Scientist: A phenylalanine on one of the target's helices stands out, with nanobody side chains gathered around it. The target is a PRC-barrel domain-containing protein from Gammaproteobacteria, possibly just one domain of it.

Target sequence: MQHNEKWRLQDLLGKAILNNRHQLLGHIVDVEIVPDDGRINFVELQIDDAKPARSVFVPWTQISVDIAGSKLTAPFGLRFLRSISQPRD

Starting nanobody: QVQLQESGGGLVQAGGSLRLSCAKSGRRAFIYEVGWFRQAPGKEREFVAAINLLDESTNYADSVKGRFTILRDKGMNTAYLQMNSLEPEDTAVYYCAAKSMNGNGVLEWDFWGQGTQVTVSS

A model of the two together, with the target as the first chain:
Amino acid sequence: MQHNEKWRLQDLLGKAILNNRHQLLGHIVDVEIVPDDGRINFVELQIDDAKPARSVFVPWTQISVDIAGSKLTAPFGLRFLRSISQPRD
Amino acid sequence: QVQLQESGGGLVQAGGSLRLSCAKSGRRAFIYEVGWFRQAPGKEREFVAAINLLDESTNYADSVKGRFTILRDKGMNTAYLQMNSLEPEDTAVYYCAAKSMNGNGVLEWDFWGQGTQVTVSS
């Protein structure tokens, strides 16, 4: 159990995700929830401001919460995420 | 929903070449690897080749090393299997597969195409 803070879904949308080198990977634009238990399965991370913007679905289990900075981190490089990203619909 | 579609299979003479393509559509997955498997009649499905999307490293079954090459086209969401120096023993249904990380962080070959027949005649 990493923290006791509670987030509303509205609070999660728009949050930045950084990597372990403090580079901005993108912002959360959608969340996939498993209805049976309410857990987060994936977040959709928007990685640029193109039109249409590009995004990638990232497993929640790969995302760590930095309580001190109220930041989310994931262990991926920008180049990798861009290489697997697709335009949003 | 991710879907995979193979193309490029067919009939070819021994010593010939063939290129298989695998097109990916859909967005709701974290795809870590793309690869090819094959299944000959009466045999179990076997691994052929894969490419890791993180670092672009490749892996091949011993039976195809030096003859087959896996490639990907980043901008077109397409992977290829270039098959050279084909032998009758390469005759099989070839399946494209994608290894994804599911929501629990487990890596599995979760997505499969329907397969494309490759037949190598003597």

How do they meet?

Colleague: Every structure and outcome here is computed, not measured. Numbering runs sequentially along each chain, with no antibody scheme. That phenylalanine is the target's Phe80, part of a hydrophobic patch with Val56, Val58, Pro59, Phe76 and Ile84, where the binder's Phe30 sits. Nearby in CDR1, Arg27 and Arg28 form salt bridges with the target's Glu44 and Glu32. This design is our first template, the best so far, on which each variant is built.

Scientist: Would K99E/M101L, both in CDR3, make the binder better?

Colleague: Probably not; predicted binding is worse. The binder's Met101 rests against the target's Pro59 and Gln62, while Lys99 has no steady partner. The variant has no reliable pose, so I can't separate the charge reversal from the change of shape. The template stays.

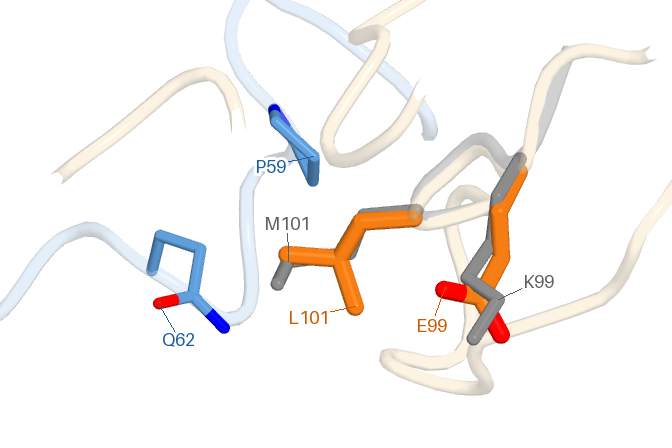
M101L/K99E near the target's Pro59 and Gln62, with old side chains gray, new ones orange and target residues blue. Here and below, any dashes link polar atoms that lie close in one sampled model; the discussion ignores those that don't recur across predictions.

Scientist: Does L54V/N104D hurt or help?

Colleague: Neither, by the prediction. In CDR2, valine keeps leucine's contact with the target's Phe80. In CDR3, Asn104 only grazes the target's Arg39 and Thr61, whereas aspartate forms a salt bridge with Arg39. The new charge pair brings no net gain alongside the smaller valine, and neither swap is kept.

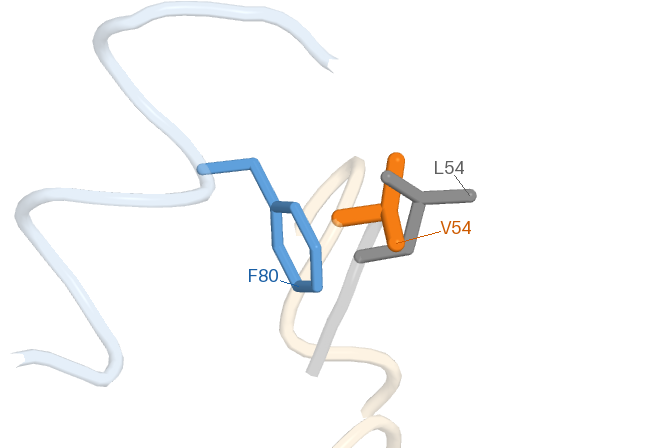
L54V beside the target's Phe80.

Scientist: In which direction does G26D/L53N push binding?

Colleague: Sharply downward in the model. Gly26 in CDR1 brushes the target's Gln86, and Leu53 in CDR2 leans on its Ile84. The variant can't be placed with confidence. Asparagine may be too polar for that patch, or the loop may need glycine's flexibility. We keep the template.

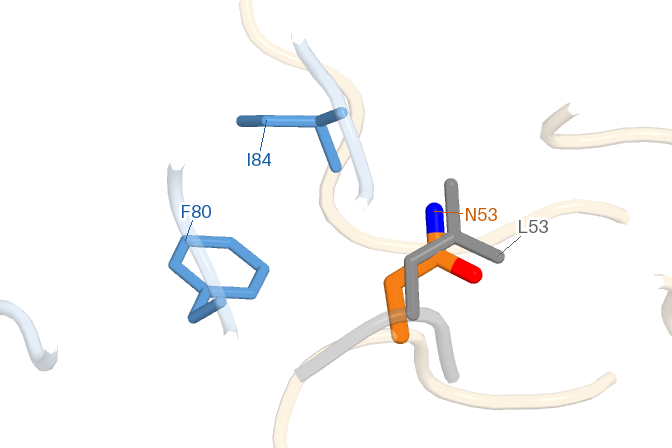
L53N with the target's Phe80 and Ile84.

Scientist: Is the L53F variant predicted to bind more strongly?

Colleague: Yes, it appears to. Phenylalanine keeps the contact with the target's Ile84. The binder's Arg27 gains hydrogen bonds to the backbone of Ser55 and Gln86, and its framework Asn77 gains one to the backbone of Ile84. The larger hydrophobic side chain may seat the whole binder better. This becomes the template.

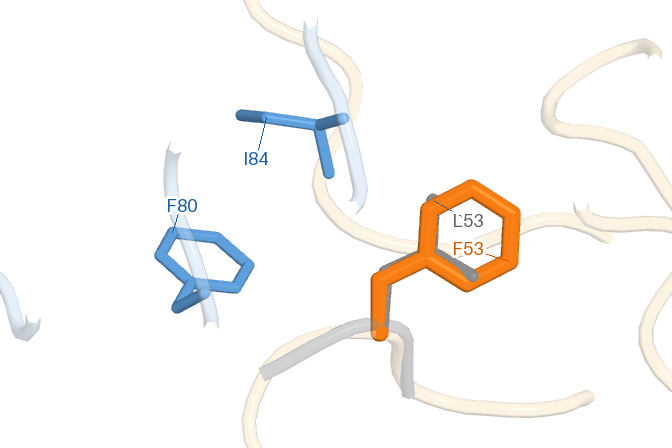
L53F with the target's Phe80 and Ile84.

Scientist: Does G26N/A29Y, in CDR1, improve the fit?

Colleague: No, predicted binding worsens greatly. The binder's Gly26 lies lightly against Gln86, and Ala29 against the target's Phe42 and Phe57. No dependable pose emerges after the swaps. Both add bulk, which this loop may have little room for, so the template stands.

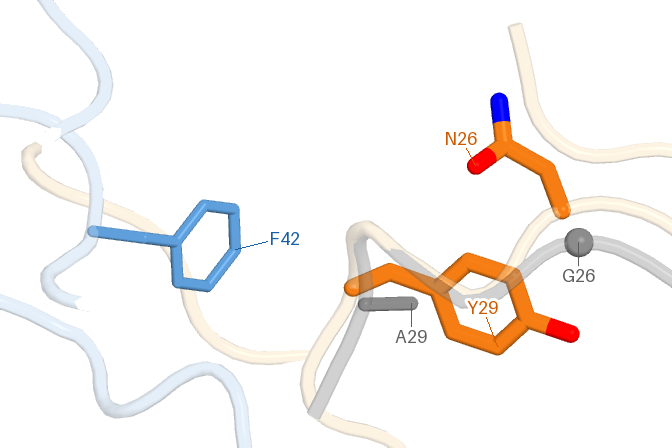
A29Y/G26N with the target's Phe42.

Scientist: Would R27Y/I31L, also in CDR1, make it better?

Colleague: Probably not; it is predicted to be far worse, with no trustworthy pose. The binder's Arg27 pairs with Glu44, hydrogen-bonds to Ser55, Gln86 and Pro87, and lies against Phe57. Tyrosine can't supply that charge or all those donors. Ile31 only skims the target's Ile84, so I suspect the lost arginine, though it isn't tested alone. Both swaps are dropped.

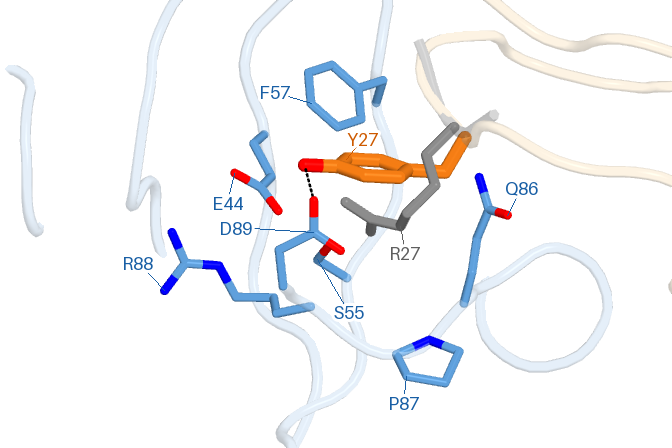
R27Y among the target's Glu44, Ser55, Phe57, Gln86 and Pro87.

Scientist: Does L54M/M101I hurt or help?

Colleague: It helps, the model says. The binder's Met54 reaches the target's Phe76 as well as Phe80, and Phe53 now touches Phe80 too. Ile101 keeps methionine's contacts with Pro59 and Gln62. In CDR3, Gly103 and Gly105 lose backbone hydrogen bonds to the target, while Asn102 gains one to Thr61. Fuller coverage of the aromatic patch may explain the gain, but the swaps share the credit. Both enter the template.

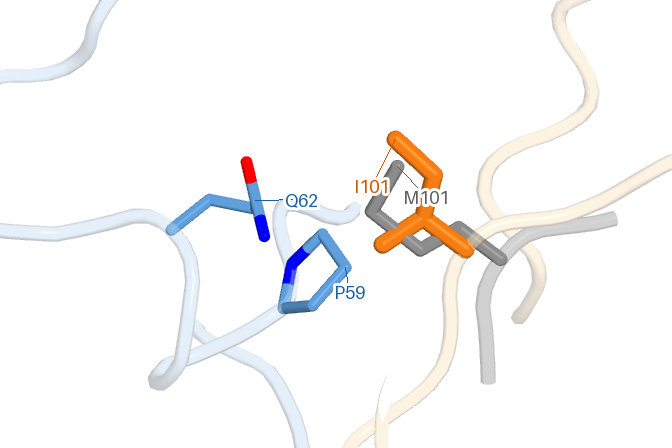
M101I against the target's Pro59 and Gln62.

Scientist: Which way does Y32F/N104Y push binding?

Colleague: Upward, as computed. In CDR1, Tyr32 hardly meets the target's Phe80, but phenylalanine, lacking the hydroxyl, settles against it. In CDR3, Tyr104 both lies along the target's Arg39 and hydrogen-bonds to it, where asparagine made only glancing contact. The binder's Gly103 gains a backbone bond to Arg39, as Asn102 loses its bond to Thr61. Either swap could be responsible, and both are carried forward.

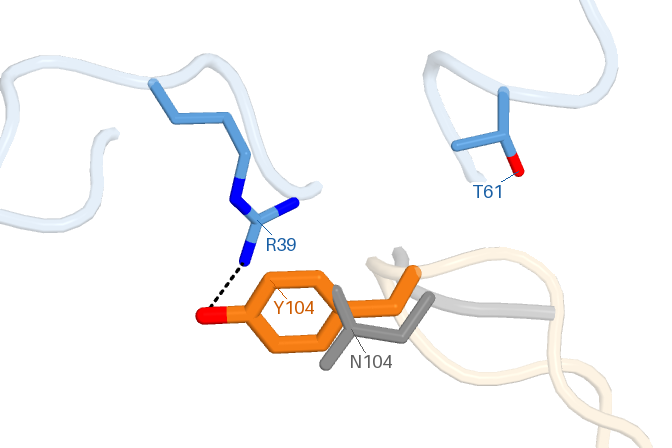
N104Y with the target's Arg39 and Thr61.

Scientist: Is R27M/R28K/Y104G predicted to bind more strongly?

Colleague: No, it appears to bind far more weakly, and its pose is uncertain. Methionine can't replace the binder's Arg27 opposite Glu44. Lysine keeps Arg28's charge but lacks the flat guanidinium group that may suit Glu32 and Phe57. Glycine removes the ring beside the target's Arg39. With three contacts disturbed, none can be singled out. The template is unchanged.

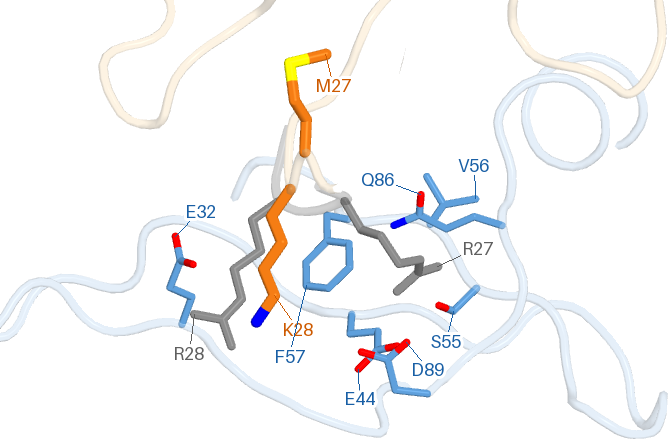
R27M/R28K near the target's Glu32, Glu44, Ser55, Phe57 and Gln86.

Scientist: Does M54I/I101L improve complementarity?

Colleague: No, modelled binding worsens. The binder's Ile54 still touches Phe80, but Leu101 trades Pro59 for Phe76 while keeping Gln62. The binder's Arg27 loses its bond to the Ser55 backbone and its packing against Gln86, and Gly103 lets go of Arg39. Framework Arg72 gains contact with Ser83, but apparently that doesn't compensate. We stay with the template.

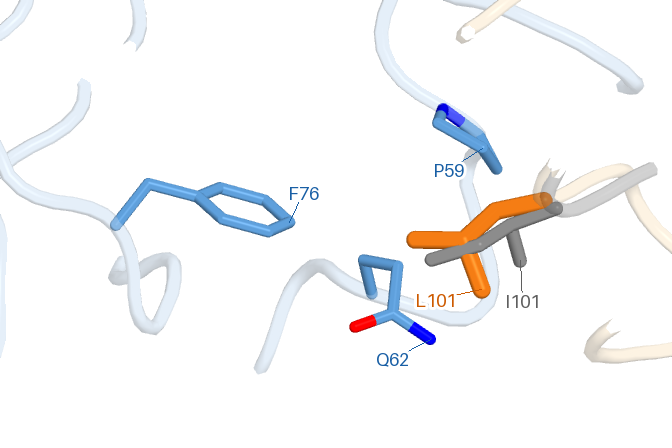
I101L with the target's Pro59, Gln62 and Phe76.

Scientist: Would G26V/A29P/Y104A make the binder better?

Colleague: Probably not; the prediction is much worse, with no credible pose. The binder's Gly26 and Ala29 make only light contacts, but valine and proline restrict the backbone and could distort CDR1. Alanine also gives up Tyr104's hold on the target's Arg39. None of these is kept.

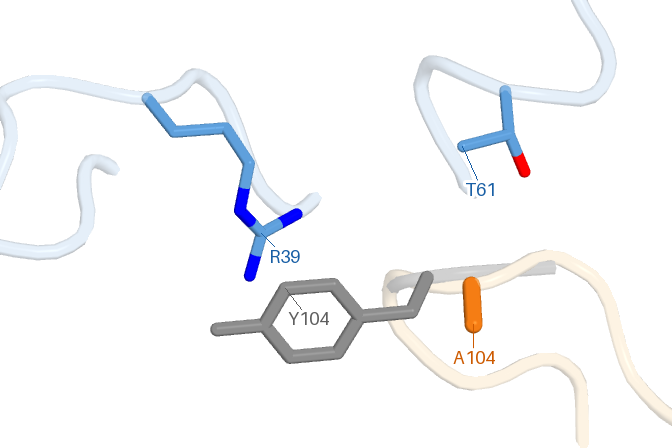
Y104A near the target's Arg39 and Thr61, with the variant laid onto the earlier design's pose.

Scientist: Does M54L/I101L hurt or help?

Colleague: It hurts a great deal in the prediction. The two leucines keep their partners, Phe80 for position 54 and Pro59 and Gln62 for 101. Elsewhere, the binder's Phe30 loses Val58, Arg27 loses the Ser55 backbone, and Gly103 loses Arg39. Side-chain shape may affect how the binder sits, though these contacts hardly explain so large a drop. The template holds.

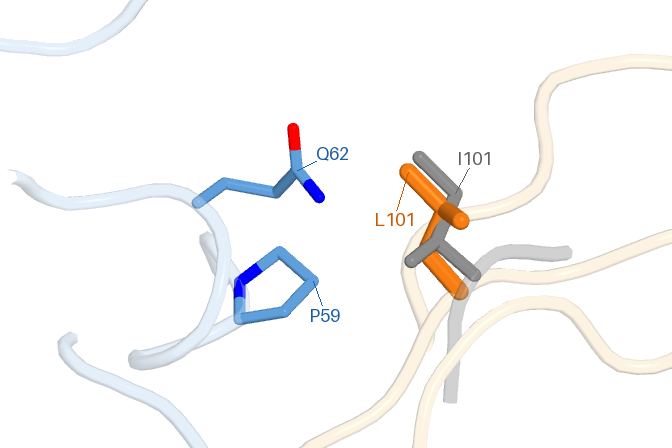
I101L beside the target's Pro59 and Gln62.

Scientist: In which direction does R28W/A29Y push binding?

Colleague: Steeply downward, as modelled. Arg28's salt bridge with the target's Glu32 goes, and tryptophan lies by Gln86 instead. The binder's Tyr29 hydrogen-bonds to Glu32 and presses against Phe42 and Phe57. However, Arg27 loses Glu44 and its Ser55 backbone bond, and framework Lys24 loses Gln86. The new rings seem to displace a more valuable polar network, so they are not adopted.

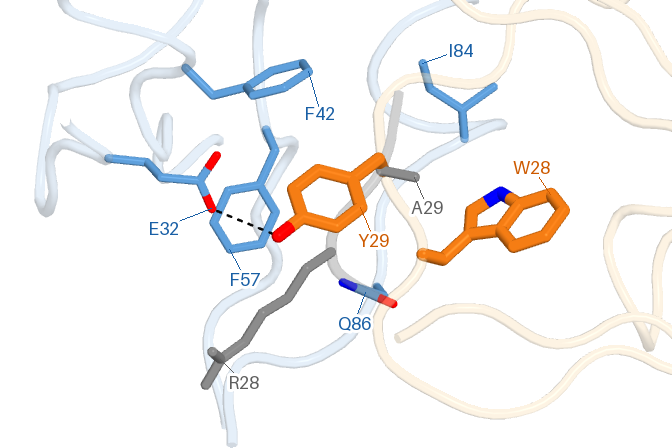
R28W/A29Y with the target's Glu32, Phe42, Phe57 and Gln86, the old binder laid onto the new pose.

Scientist: Is V106T/L107I/E108G predicted to bind more strongly?

Colleague: Yes, it appears stronger. None of these CDR3 positions touches the target steadily before or after, so contacts don't explain it. A change in the loop's shape or charge is only a guess. All three join the template.

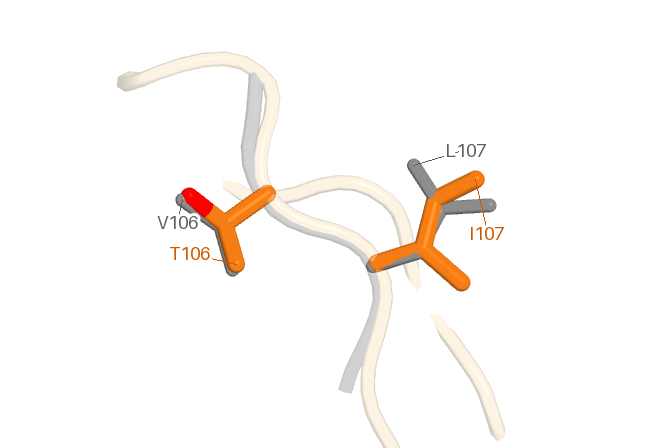
V106T/L107I, with no target residue close enough to be drawn.

Scientist: Does G105Y improve the fit?

Colleague: No, predicted binding falls a long way. In this template, Gly105 in CDR3 makes a backbone hydrogen bond to the target's Thr61, whereas tyrosine finds no steady partner. The binder's Phe30 also loses Val58 and Leu81, and Phe32 loses Phe80. Bulk here seems to unsettle the hydrophobic core of the interface. Glycine stays.

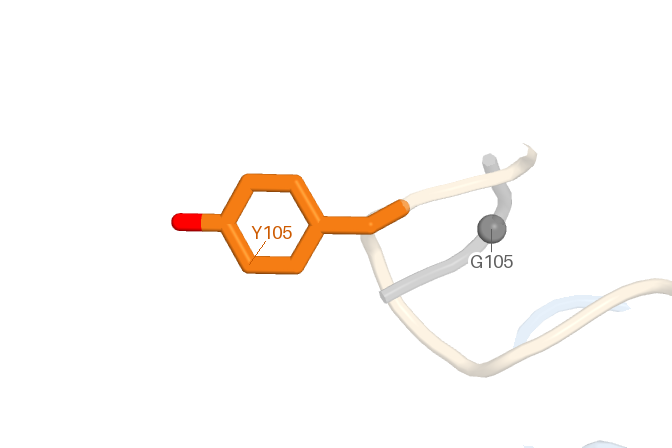
G105Y, with the old binder laid onto the new pose and no target residue close enough to be drawn.

Scientist: Would R28F make the binder better?

Colleague: Probably not; it looks worse in the model. Phenylalanine still touches the target's Glu32 and Phe57 but can't form the salt bridge. The binder's Lys24 loses Gln86, Arg27 loses the Pro87 backbone, and Phe30 loses Val56. As a lone swap, it suggests that packing can't replace arginine's charge pairing here. Arg28 is retained.

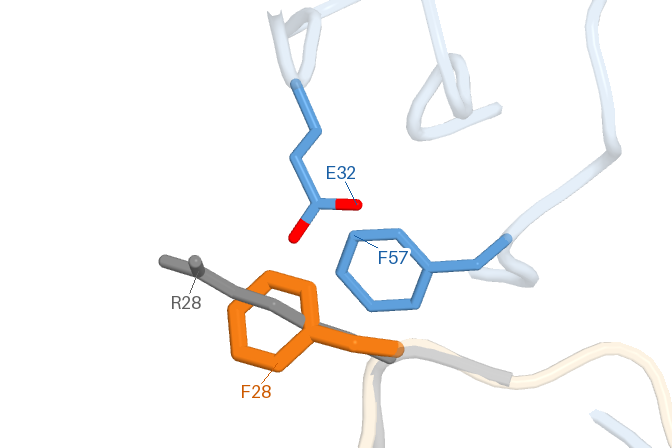
R28F against the target's Glu32 and Phe57.

Scientist: So which design is best overall?

Colleague: The one carrying Y32F/L53F/L54M/M101I/N104Y/V106T/L107I/E108G. It is predicted to bind far better than the start, with a confidently modelled interface.

Final sequence: QVQLQESGGGLVQAGGSLRLSCAKSGRRAFIFEVGWFRQAPGKEREFVAAINFMDESTNYADSVKGRFTILRDKGMNTAYLQMNSLEPEDTAVYYCAAKSINGYGTIGWDFWGQGTQVTVSS

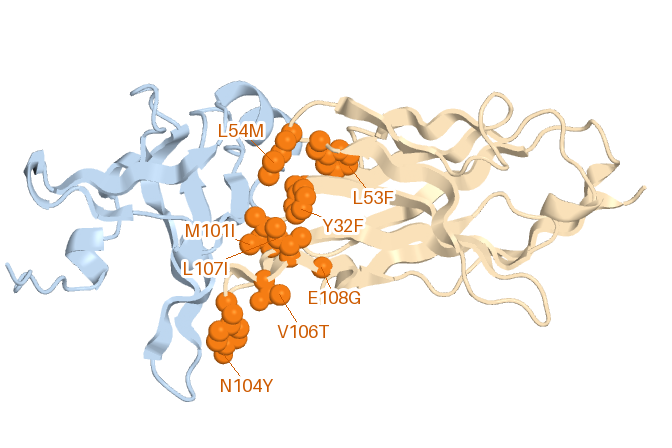
The whole final complex, with the target pale blue, the binder pale orange and side chains that differ from the start as orange spheres.

Scientist: What does this target want from a binder?

Colleague: The predictions favor hydrophobic cover for the patch around its Phe80, Phe76 and Ile84: phenylalanines at binder positions 30, 32 and 53, and methionine at 54. Of those, only Phe53 is tested alone. They favor arginines at 27 and 28, facing the target's Glu44 and Glu32, with framework Lys24, Arg72 and Asn77 hydrogen-bonding to Gln86, Ser83 and Ile84. In CDR3, the best design has isoleucine at 101 against Pro59 and Gln62, tyrosine at 104 against Arg39, and glycine at 105 by Thr61.

The predictions argue against replacing either arginine or putting bulk at 105. Larger residues at 26 and 29, asparagine at 53 and leucine at 101 also look best avoided, although each appears only alongside other swaps.